Minibinder variants against inosine-5'-monophosphate dehydrogenase

The target was inosine-5'-monophosphate dehydrogenase from Alphaproteobacteria, an enzyme of guanine nucleotide synthesis. The sequence used may represent a single domain of it.

Target sequence: MQVLQILKSKADDGVVTVPPGTLISEVAKILAERRIGTVVISPDGGDTAAGILSERDIVRELARRGGSCLTATVETFMTSKLVTCTRADNADDILSKMTEGRFRHMPVVEDGKLVGLITLGDVVKARLGQLAMENSALEGMIMGH

Starting minibinder, 93 residues: MSEEEIRKEADKLLKEIKKNVPEELKKPAEYMVYKLAEKPEAFLKFSKAMKKALGSLKGMVFVMAYFFFENFGEDDEDDETYDAQIAFMKALQ

Predicted complex (target, then binder):
Amino acid sequence: MQVLQILKSKADDGVVTVPPGTLISEVAKILAERRIGTVVISPDGGDTAAGILSERDIVRELARRGGSCLTATVETFMTSKLVTCTRADNADDILSKMTEGRFRHMPVVEDGKLVGLITLGDVVKARLGQLAMENSALEGMIMGH
Amino acid sequence: MSEEEIRKEADKLLKEIKKNVPEELKKPAEYMVYKLAEKPEAFLKFSKAMKKALGSLKGMVFVMAYFFFENFGEDDEDDETYDAQIAFMKALQ
Repeated sequence: MQVLQILKSKADDGVVTVPPGTLISEVAKILAERRIGTVVISPDGGDTAAGILSERDIVRELARRGGSCLTATVETFMTSKLVTCTRADNADDILSKMTEGRFRHMPVVEDGKLVGLITLGDVVKARLGQLAMENSALEGMIMGH
Repeated sequence: MSEEEIRKEADKLLKEIKKNVPEELKKPAEYMVYKLAEKPEAFLKFSKAMKKALGSLKGMVFVMAYFFFENFGEDDEDDETYDAQIAFMKALQ
């Protein structure tokens, strides 16, 4: 299964981005309001990815620094050395990268351009869905009444 | 169901799960089943699904992965939850 197939199966609106200089407090609002776990930092309105910042990153920094972290900008805490993939990449390779690097989110980048975001949850959902389609007994195990 | 009744059901279910899964999945299953037991409605759905799966390693791994990712996600920061989720994902491969 390729990243392209996983992206097509998502009922989503694309990648949520914020510009450099955005406050951590503003990101926290976005994450809560949109019920998402991660934003991408983009200097050009979502065309490229400069970094990624997760809900977990914010909670970790709150625990370490207290409330003062909320007035810092995203550049202070974002991951800037991104691990990325392409739409042609295989889902098993994505899972291996996520487990080896212990991260849950991977920007999809082609020719330097941000074209999507794939998560551990997306990969898992796709594989569970594939198994259920191939095996009606497995599907029956999780179906209620 | 009381907390005590849910805990007894979790204990009973774990005995059956541990009979049928590889050693490396036993601690992850134990951790996550008790963690799921803290969510009574989710646990009852899990228990029902797992009882259908007990005769099949593939079925048990599938049900555990489904419920662990459905009920624990971006807001779980402990390494043990992540390690358990990854263990069941590896078993699906």

The site was mostly helical. It included a basic patch formed by target R56, R102 and R104, and a largely nonpolar surface running from L95 and T99 through L120, V124, L128 and L131 to L138, M141 and I142. The binder faced it with helices 3, 4 and 5 and the loop between the last two. Every verdict on binding came from a prediction, and the structures too were computed rather than measured. Each variant was built on the running best, and all substitutions were in the binder.

1. As a result of F62→W + F69→Y + Y82→A + D83→A, predicted affinity decreased. On helix 4, W62 reached target A132 but left L138 and I142, while Y69 moved from target L120 toward K125 and L128. On helix 5, the alanines gave up hydrogen bonds to the backbone of target M98 and F103 and a salt bridge with R102. Any of these losses could have contributed, and the starting design remained the running best.

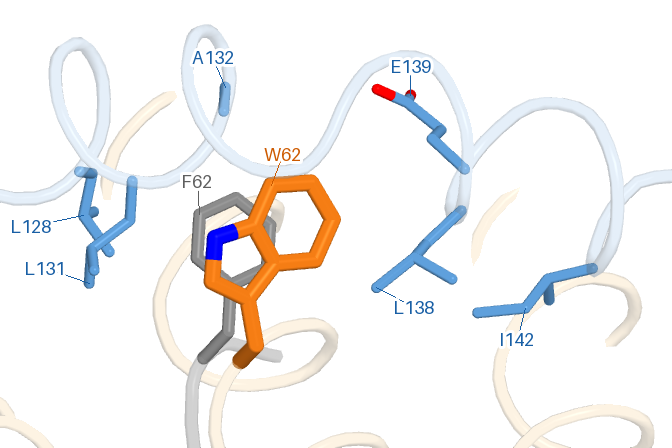
F62→W beside target L128, L131, A132, L138 and I142, with the old side chain gray, the new one orange and target residues blue. Each close-up shows one of several predicted models, with close polar atoms joined by dashes; the description keeps to bonds found in a majority of the models.

2. As far as predicted binding went, A65→L was beneficial. The alanine on helix 4 had only grazed target L128, whereas leucine rested against it. Better burial of this nonpolar surface probably explained the gain, which came despite the loss of the salt bridge between binder D79 and target R102. The substitution was carried forward.

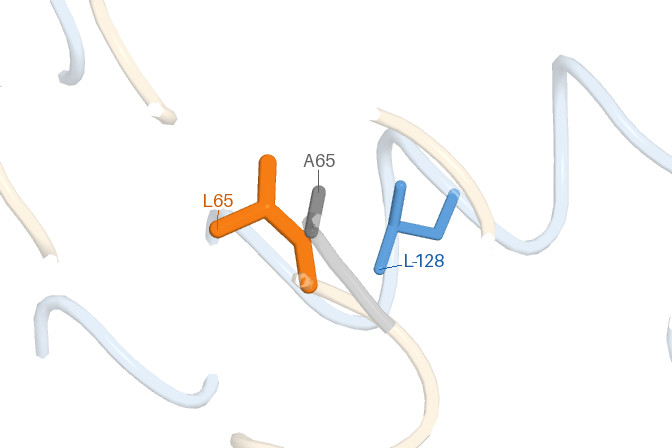
A65→L beside target L128.

3. For E74→D + E77→D + Q93→E, the computed binding call was essentially unchanged from the running best. E74 had sat near the like charge of target D122, and the shorter D74 instead hydrogen bonded to target T119 and the G121 backbone. D77 stayed at the margin of the interface, and E93 lost the glutamine's contact with target L95. Gains and losses may have cancelled, and none of the substitutions was kept.

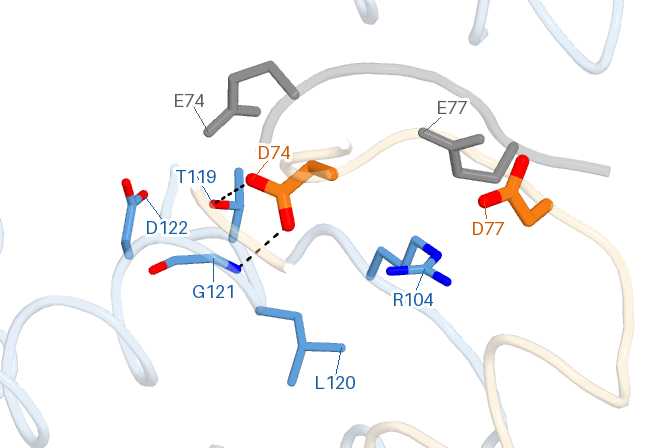
E74→D + E77→D with target R104, T119, G121 and D122.

4. When introduced into this binder, A53→F + F62→V + F69→L + E77→W had little effect on predicted binding. The binder shifted on the target, with F53 moving from target M141 to A137 and L138. The small V62 retained only target L128 and L138, and L69 lay against target V124 and K125. W77 covered target L120 and G121, perhaps making up for packing lost elsewhere. The variant was set aside.

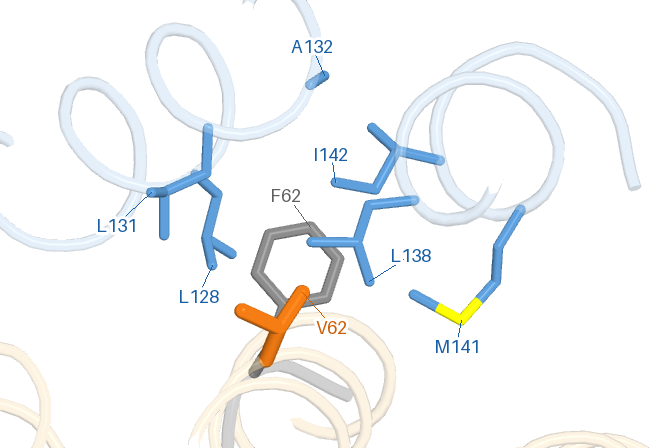
F62→V among target L128, L131, L138 and I142.

5. As a result of V63→W, modelled affinity fell. Valine had touched target M141, and tryptophan extended to I142 and H145 as well. However, binder A53, Y66 and L92 lost their contacts with target M141, I142 and L131, respectively. The bulky ring apparently made room for itself at the expense of other packing, so valine stayed.

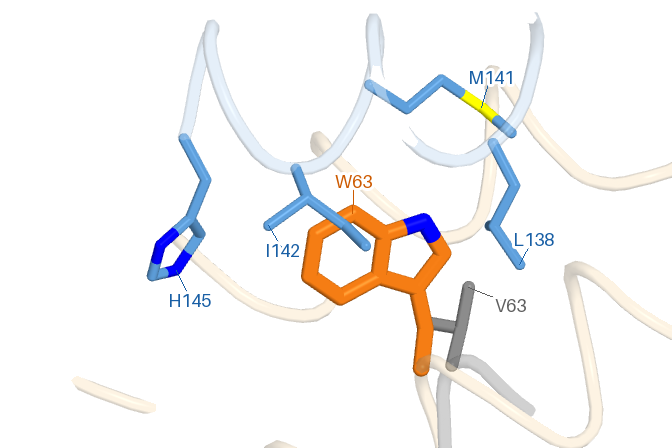
V63→W near target L138, M141, I142 and H145.

6. For predicted binding to the target, Y82→W was roughly neutral. Tryptophan kept the tyrosine's contacts with target R102 and R104 and added L120, while giving up R56 and the hydrogen bond to the F103 backbone. This suggested that another aromatic face could serve here without the hydroxyl. The running best did not change.

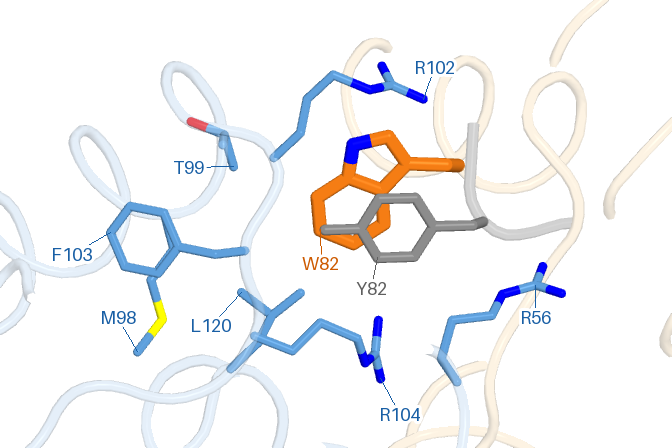
Y82→W with target R56, R102, F103, R104 and L120.

7. The computed call on F62→Y + L65→A + F69→L + Y82→F was improved binding relative to the running best. Y62 kept most of the phenylalanine's contacts, A65 still reached target L128, and L69 exchanged target L120 for K125. F82 lost the backbone hydrogen bond but lay against target R102, R104 and L120, while binder D79 regained its salt bridge with target R102. The credit could not be assigned to any one substitution. All four were carried forward, including the return to alanine at position 65.

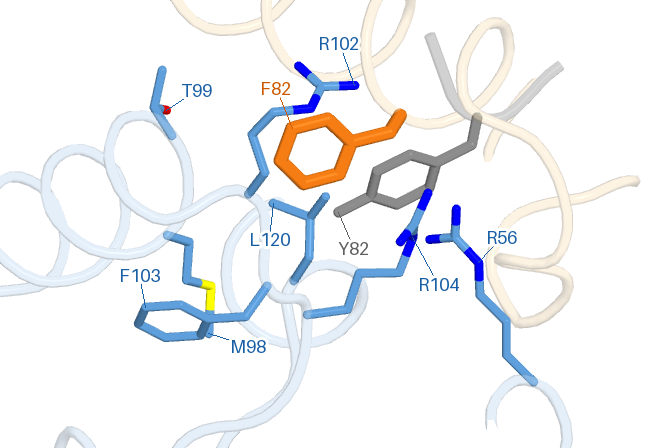
Y82→F with target R56, R102, F103, R104 and L120.

8. When introduced together, K58→V + L69→W + D78→Q + M89→W severely impaired predicted binding. V58 still touched target L138, and Q78 kept the backbone hydrogen bond to target R104. W69 traded target K125 for L120, and W89 lost target L128. These modest changes did not explain so large a drop, although two tryptophans around target V124 may have been hard to accommodate. None was retained.

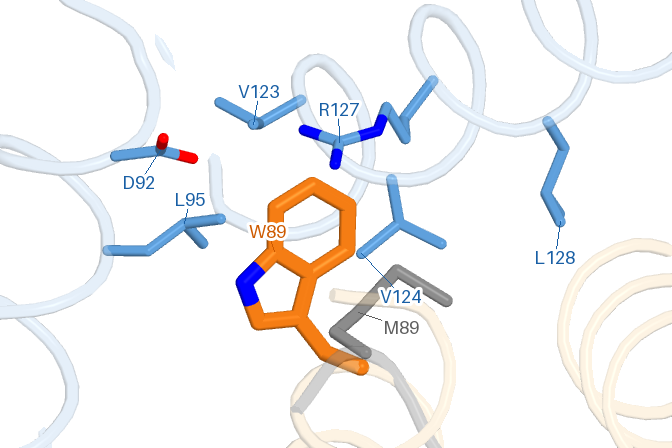
M89→W near target L95, V124, R127 and L128.

9. As a result of F82→E, predicted affinity dropped sharply. Glutamate formed salt bridges with target R56 and R104 and still touched L120, but the ring's packing against R102 disappeared, as did the bridge from binder D79 to that arginine. Complementary charge was apparently a poor replacement for an aromatic face, which can lie along arginine side chains and cover a leucine without the cost of burying a carboxylate. Phenylalanine stayed.

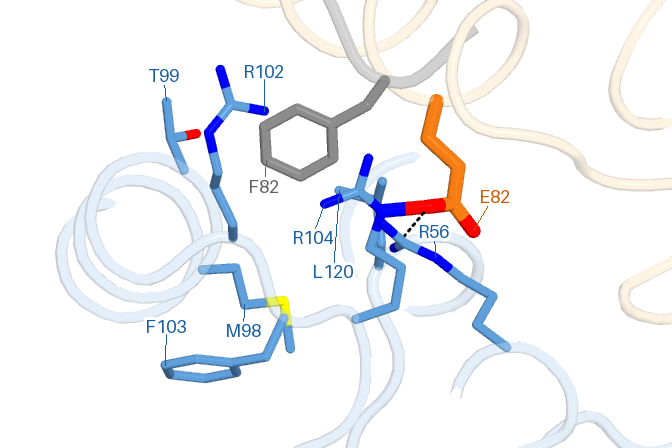
F82→E among target R56, R102, R104 and L120.

10. As far as modelled binding went, I86→A was detrimental. Isoleucine on helix 5 had spanned target T99 and L120, whereas alanine reached only T99. Binder F82 and Q85 picked up contacts with target T99 and V124, respectively, but these seemingly could not replace the branched side chain against L120. Isoleucine was retained.

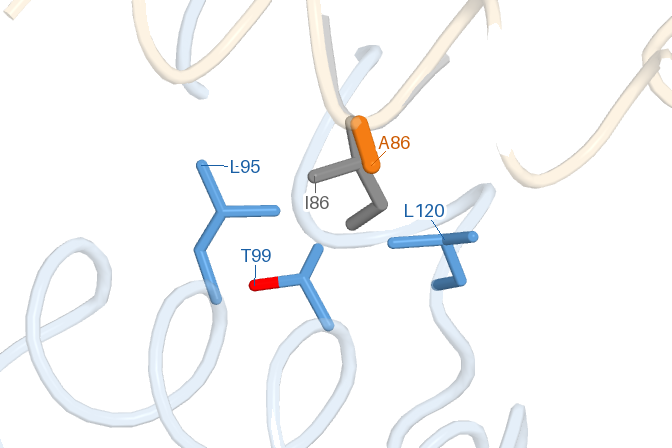
I86→A beside target L95, T99 and L120.

11. For L69→F + D76→L + Q85→L, the predicted call was stronger binding than the running best. F69 added target L128 to the contacts leucine had made. In the loop, L76 kept the backbone hydrogen bond to target R104 and placed its side chain against L120, while L85 moved from target L120 to V124. Binder Y62 also gained a hydrogen bond to the target L128 backbone, and binder D79 a salt bridge with target R104. Fuller nonpolar coverage of this target helix was a plausible joint cause, and all three substitutions were carried forward.

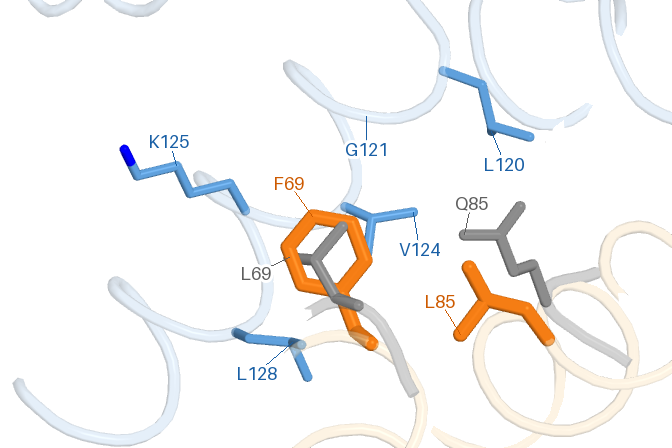
L69→F + Q85→L along target L120, G121, V124, K125 and L128.

12. When placed in this binder, M50→Y had no appreciable effect on predicted binding. Neither side chain at this helix 3 position made lasting contact with the target, which probably explained the result. Nearby, binder K45 replaced K48 against target H145, and binder K52 gained a hydrogen bond to the target M143 backbone. Methionine stayed.

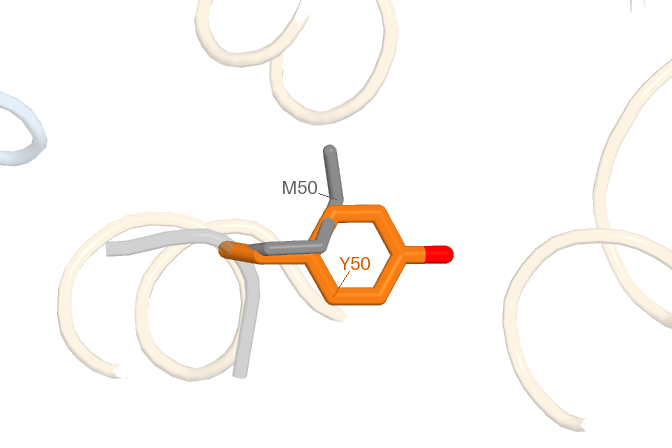
M50→Y, with no target residue near enough to be drawn.

13. As a result of K45→Y + A49→R + F82→V + L92→W, computed affinity decreased greatly. Y45 made no stable contact, R49 engaged target M141 and I142, and W92 reached target L138 but lost a backbone hydrogen bond to R127. V82 no longer touched target R102, and binder D79 lost its salbridge there. That echoed F82→E and pointed to the missing ring, though the other substitutions could have shared the blame. The variant was dropped.

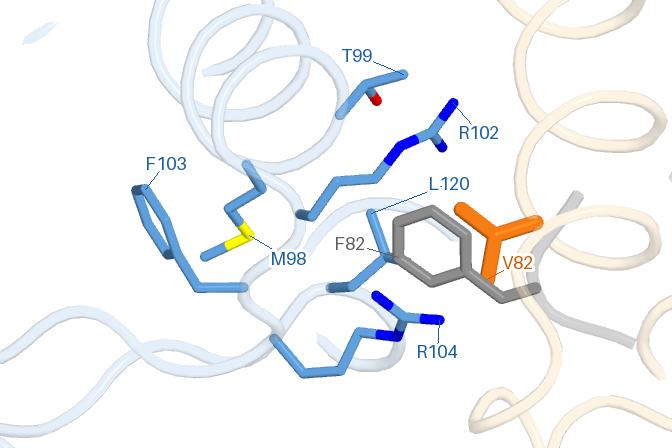
F82→V with target R102, F103, R104 and L120.

14. In terms of predicted binding, F69→Y + E74→D + L76→E + E77→D was strongly detrimental. Y69 hydrogen bonded to the target G121 backbone but left L128, which also lost its hydrogen bond from binder Y62 and its contact with binder M89. E76 no longer covered target L120, D77 approached the like charge of target E55, and D74 stayed unengaged. Both thinner packing and charge repulsion were possible causes, and nothing was kept.

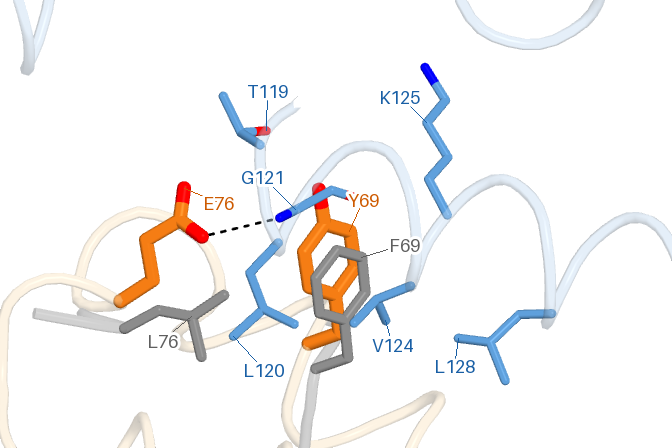
F69→Y + L76→E near target L120, G121, V124, K125 and L128.

15. The computed call on L76→E alone was much weaker binding than the running best. Glutamate preserved the backbone hydrogen bond to target R104, leaned against that arginine and added a hydrogen bond to the target G121 backbone, but it lost L120. Nonpolar cover of that leucine therefore seemed worth more than the new polar contact. This substitution might by itself have accounted for the previous variant's decline. Leucine stayed.

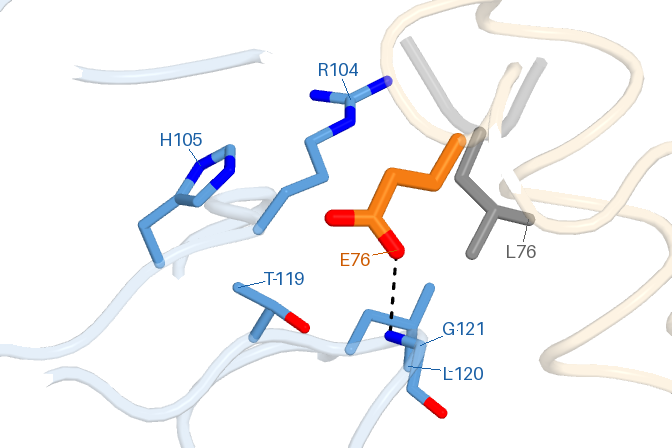
L76→E beside target R104, L120 and G121.

16. When introduced into the running best, E77→W + D79→E + D83→E + M89→W greatly impaired modelled binding. Binder E77, D79 and D83 had engaged the target's arginine patch, and M89 had rested on target V124, R127 and L128. The variant could not be placed reliably on the target, so its new contacts were unknown, and it was discarded. M89→W had also appeared in variant 8, but neither case isolated it.

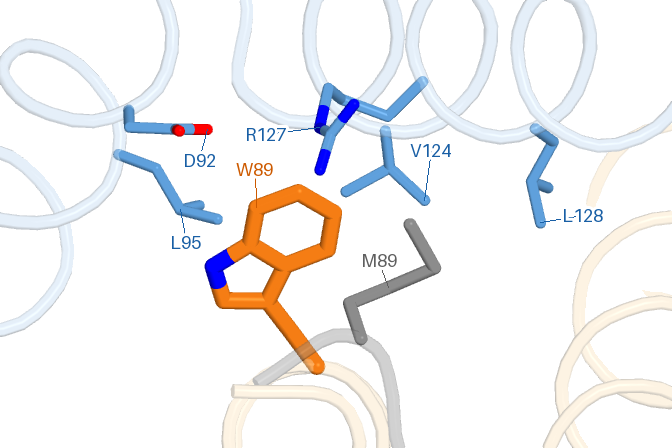
M89→W with target L95, V124, R127 and L128.

17. As a result of K48→G + Y62→E + E77→K + F82→W, expected affinity fell steeply, and the model gave no trustworthy bound arrangement. The substitutions removed a side chain that had touched target H145, put an acid where tyrosine had met target L128, L131, L138 and I142, and reversed a charge beside target R56 and R104. Tryptophan at position 82 had been tolerated in variant 6, making the two new charges likelier suspects. The running best stood.

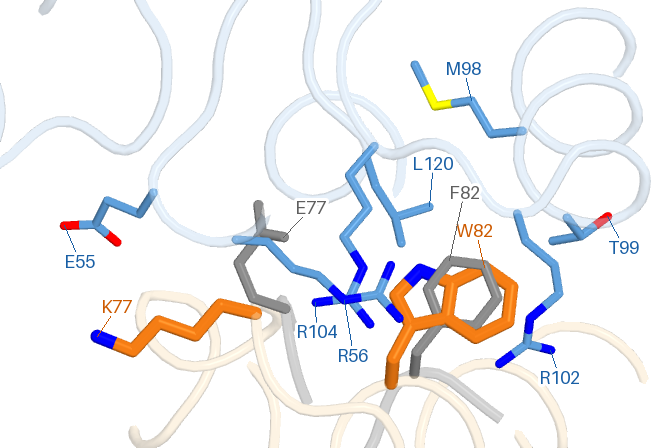
F82→W + E77→K near target E55, R56, R102, R104 and L120.

18. As far as predicted binding went, Y66→K + F69→L + L76→D + E77→D was highly detrimental. K66 moved from target I142 to M143, and L69 retained only target V124. D76 lost both target L120 and the backbone hydrogen bond to R104, while D77 again sat near target E55. The loss at position 76 agreed with variant 15, although its share here could not be separated. These substitutions were not adopted.

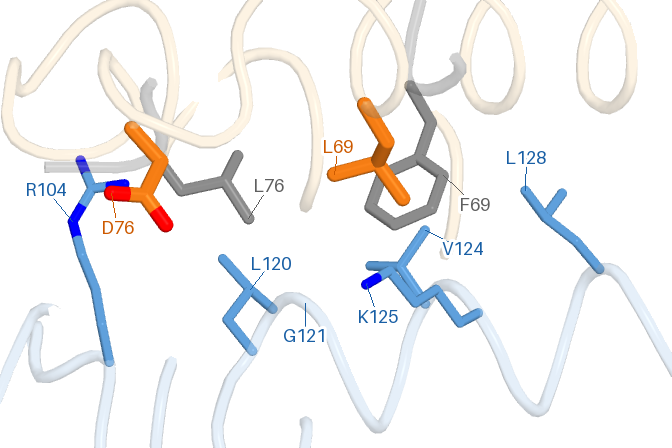
F69→L + L76→D with target R104, L120, V124 and L128.

The best design overall was variant 11, which was predicted to bind far better than the start. Its net substitutions were F62→Y + D76→L + Y82→F + Q85→L, positions 65 and 69 having returned to their starting residues.

Final sequence: MSEEEIRKEADKLLKEIKKNVPEELKKPAEYMVYKLAEKPEAFLKFSKAMKKALGSLKGMVYVMAYFFFENFGEDLEDDETFDALIAFMKALQ

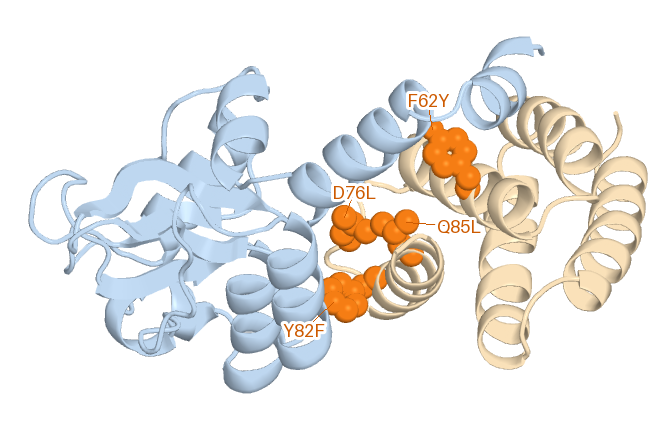
The whole final complex, with the target pale blue, the binder pale orange and side chains that differ from the start shown as orange spheres.

The predictions favored nonpolar cover around target L120, with the clearest evidence coming from single substitutions. They preferred an aromatic ring at binder position 82, lying against target R102 and R104, together with leucine at binder 76 and isoleucine at 86. With less direct support, they favored aromatic binder residues at 62 and 69 and aliphatic ones at 85, 89 and 92 along the target surface from G121 to L131. Binder A53, V63, Y66 and F67 covered target M141 and I142, and the binder's acids at 77, 79 and 83 met the arginine patch.

The predictions disfavored glutamate at binder 76 or 82 despite the nearby arginines, alanine at 86 and tryptophan at 63. Tryptophan at 89 and glutamate at 62 were also suspect, though seen only in combination. Overall, the models favored keeping the packing intact and placing acidic side chains around it, since new salt bridges or hydrogen bonds at 76 and 82 did not repay the packing they displaced.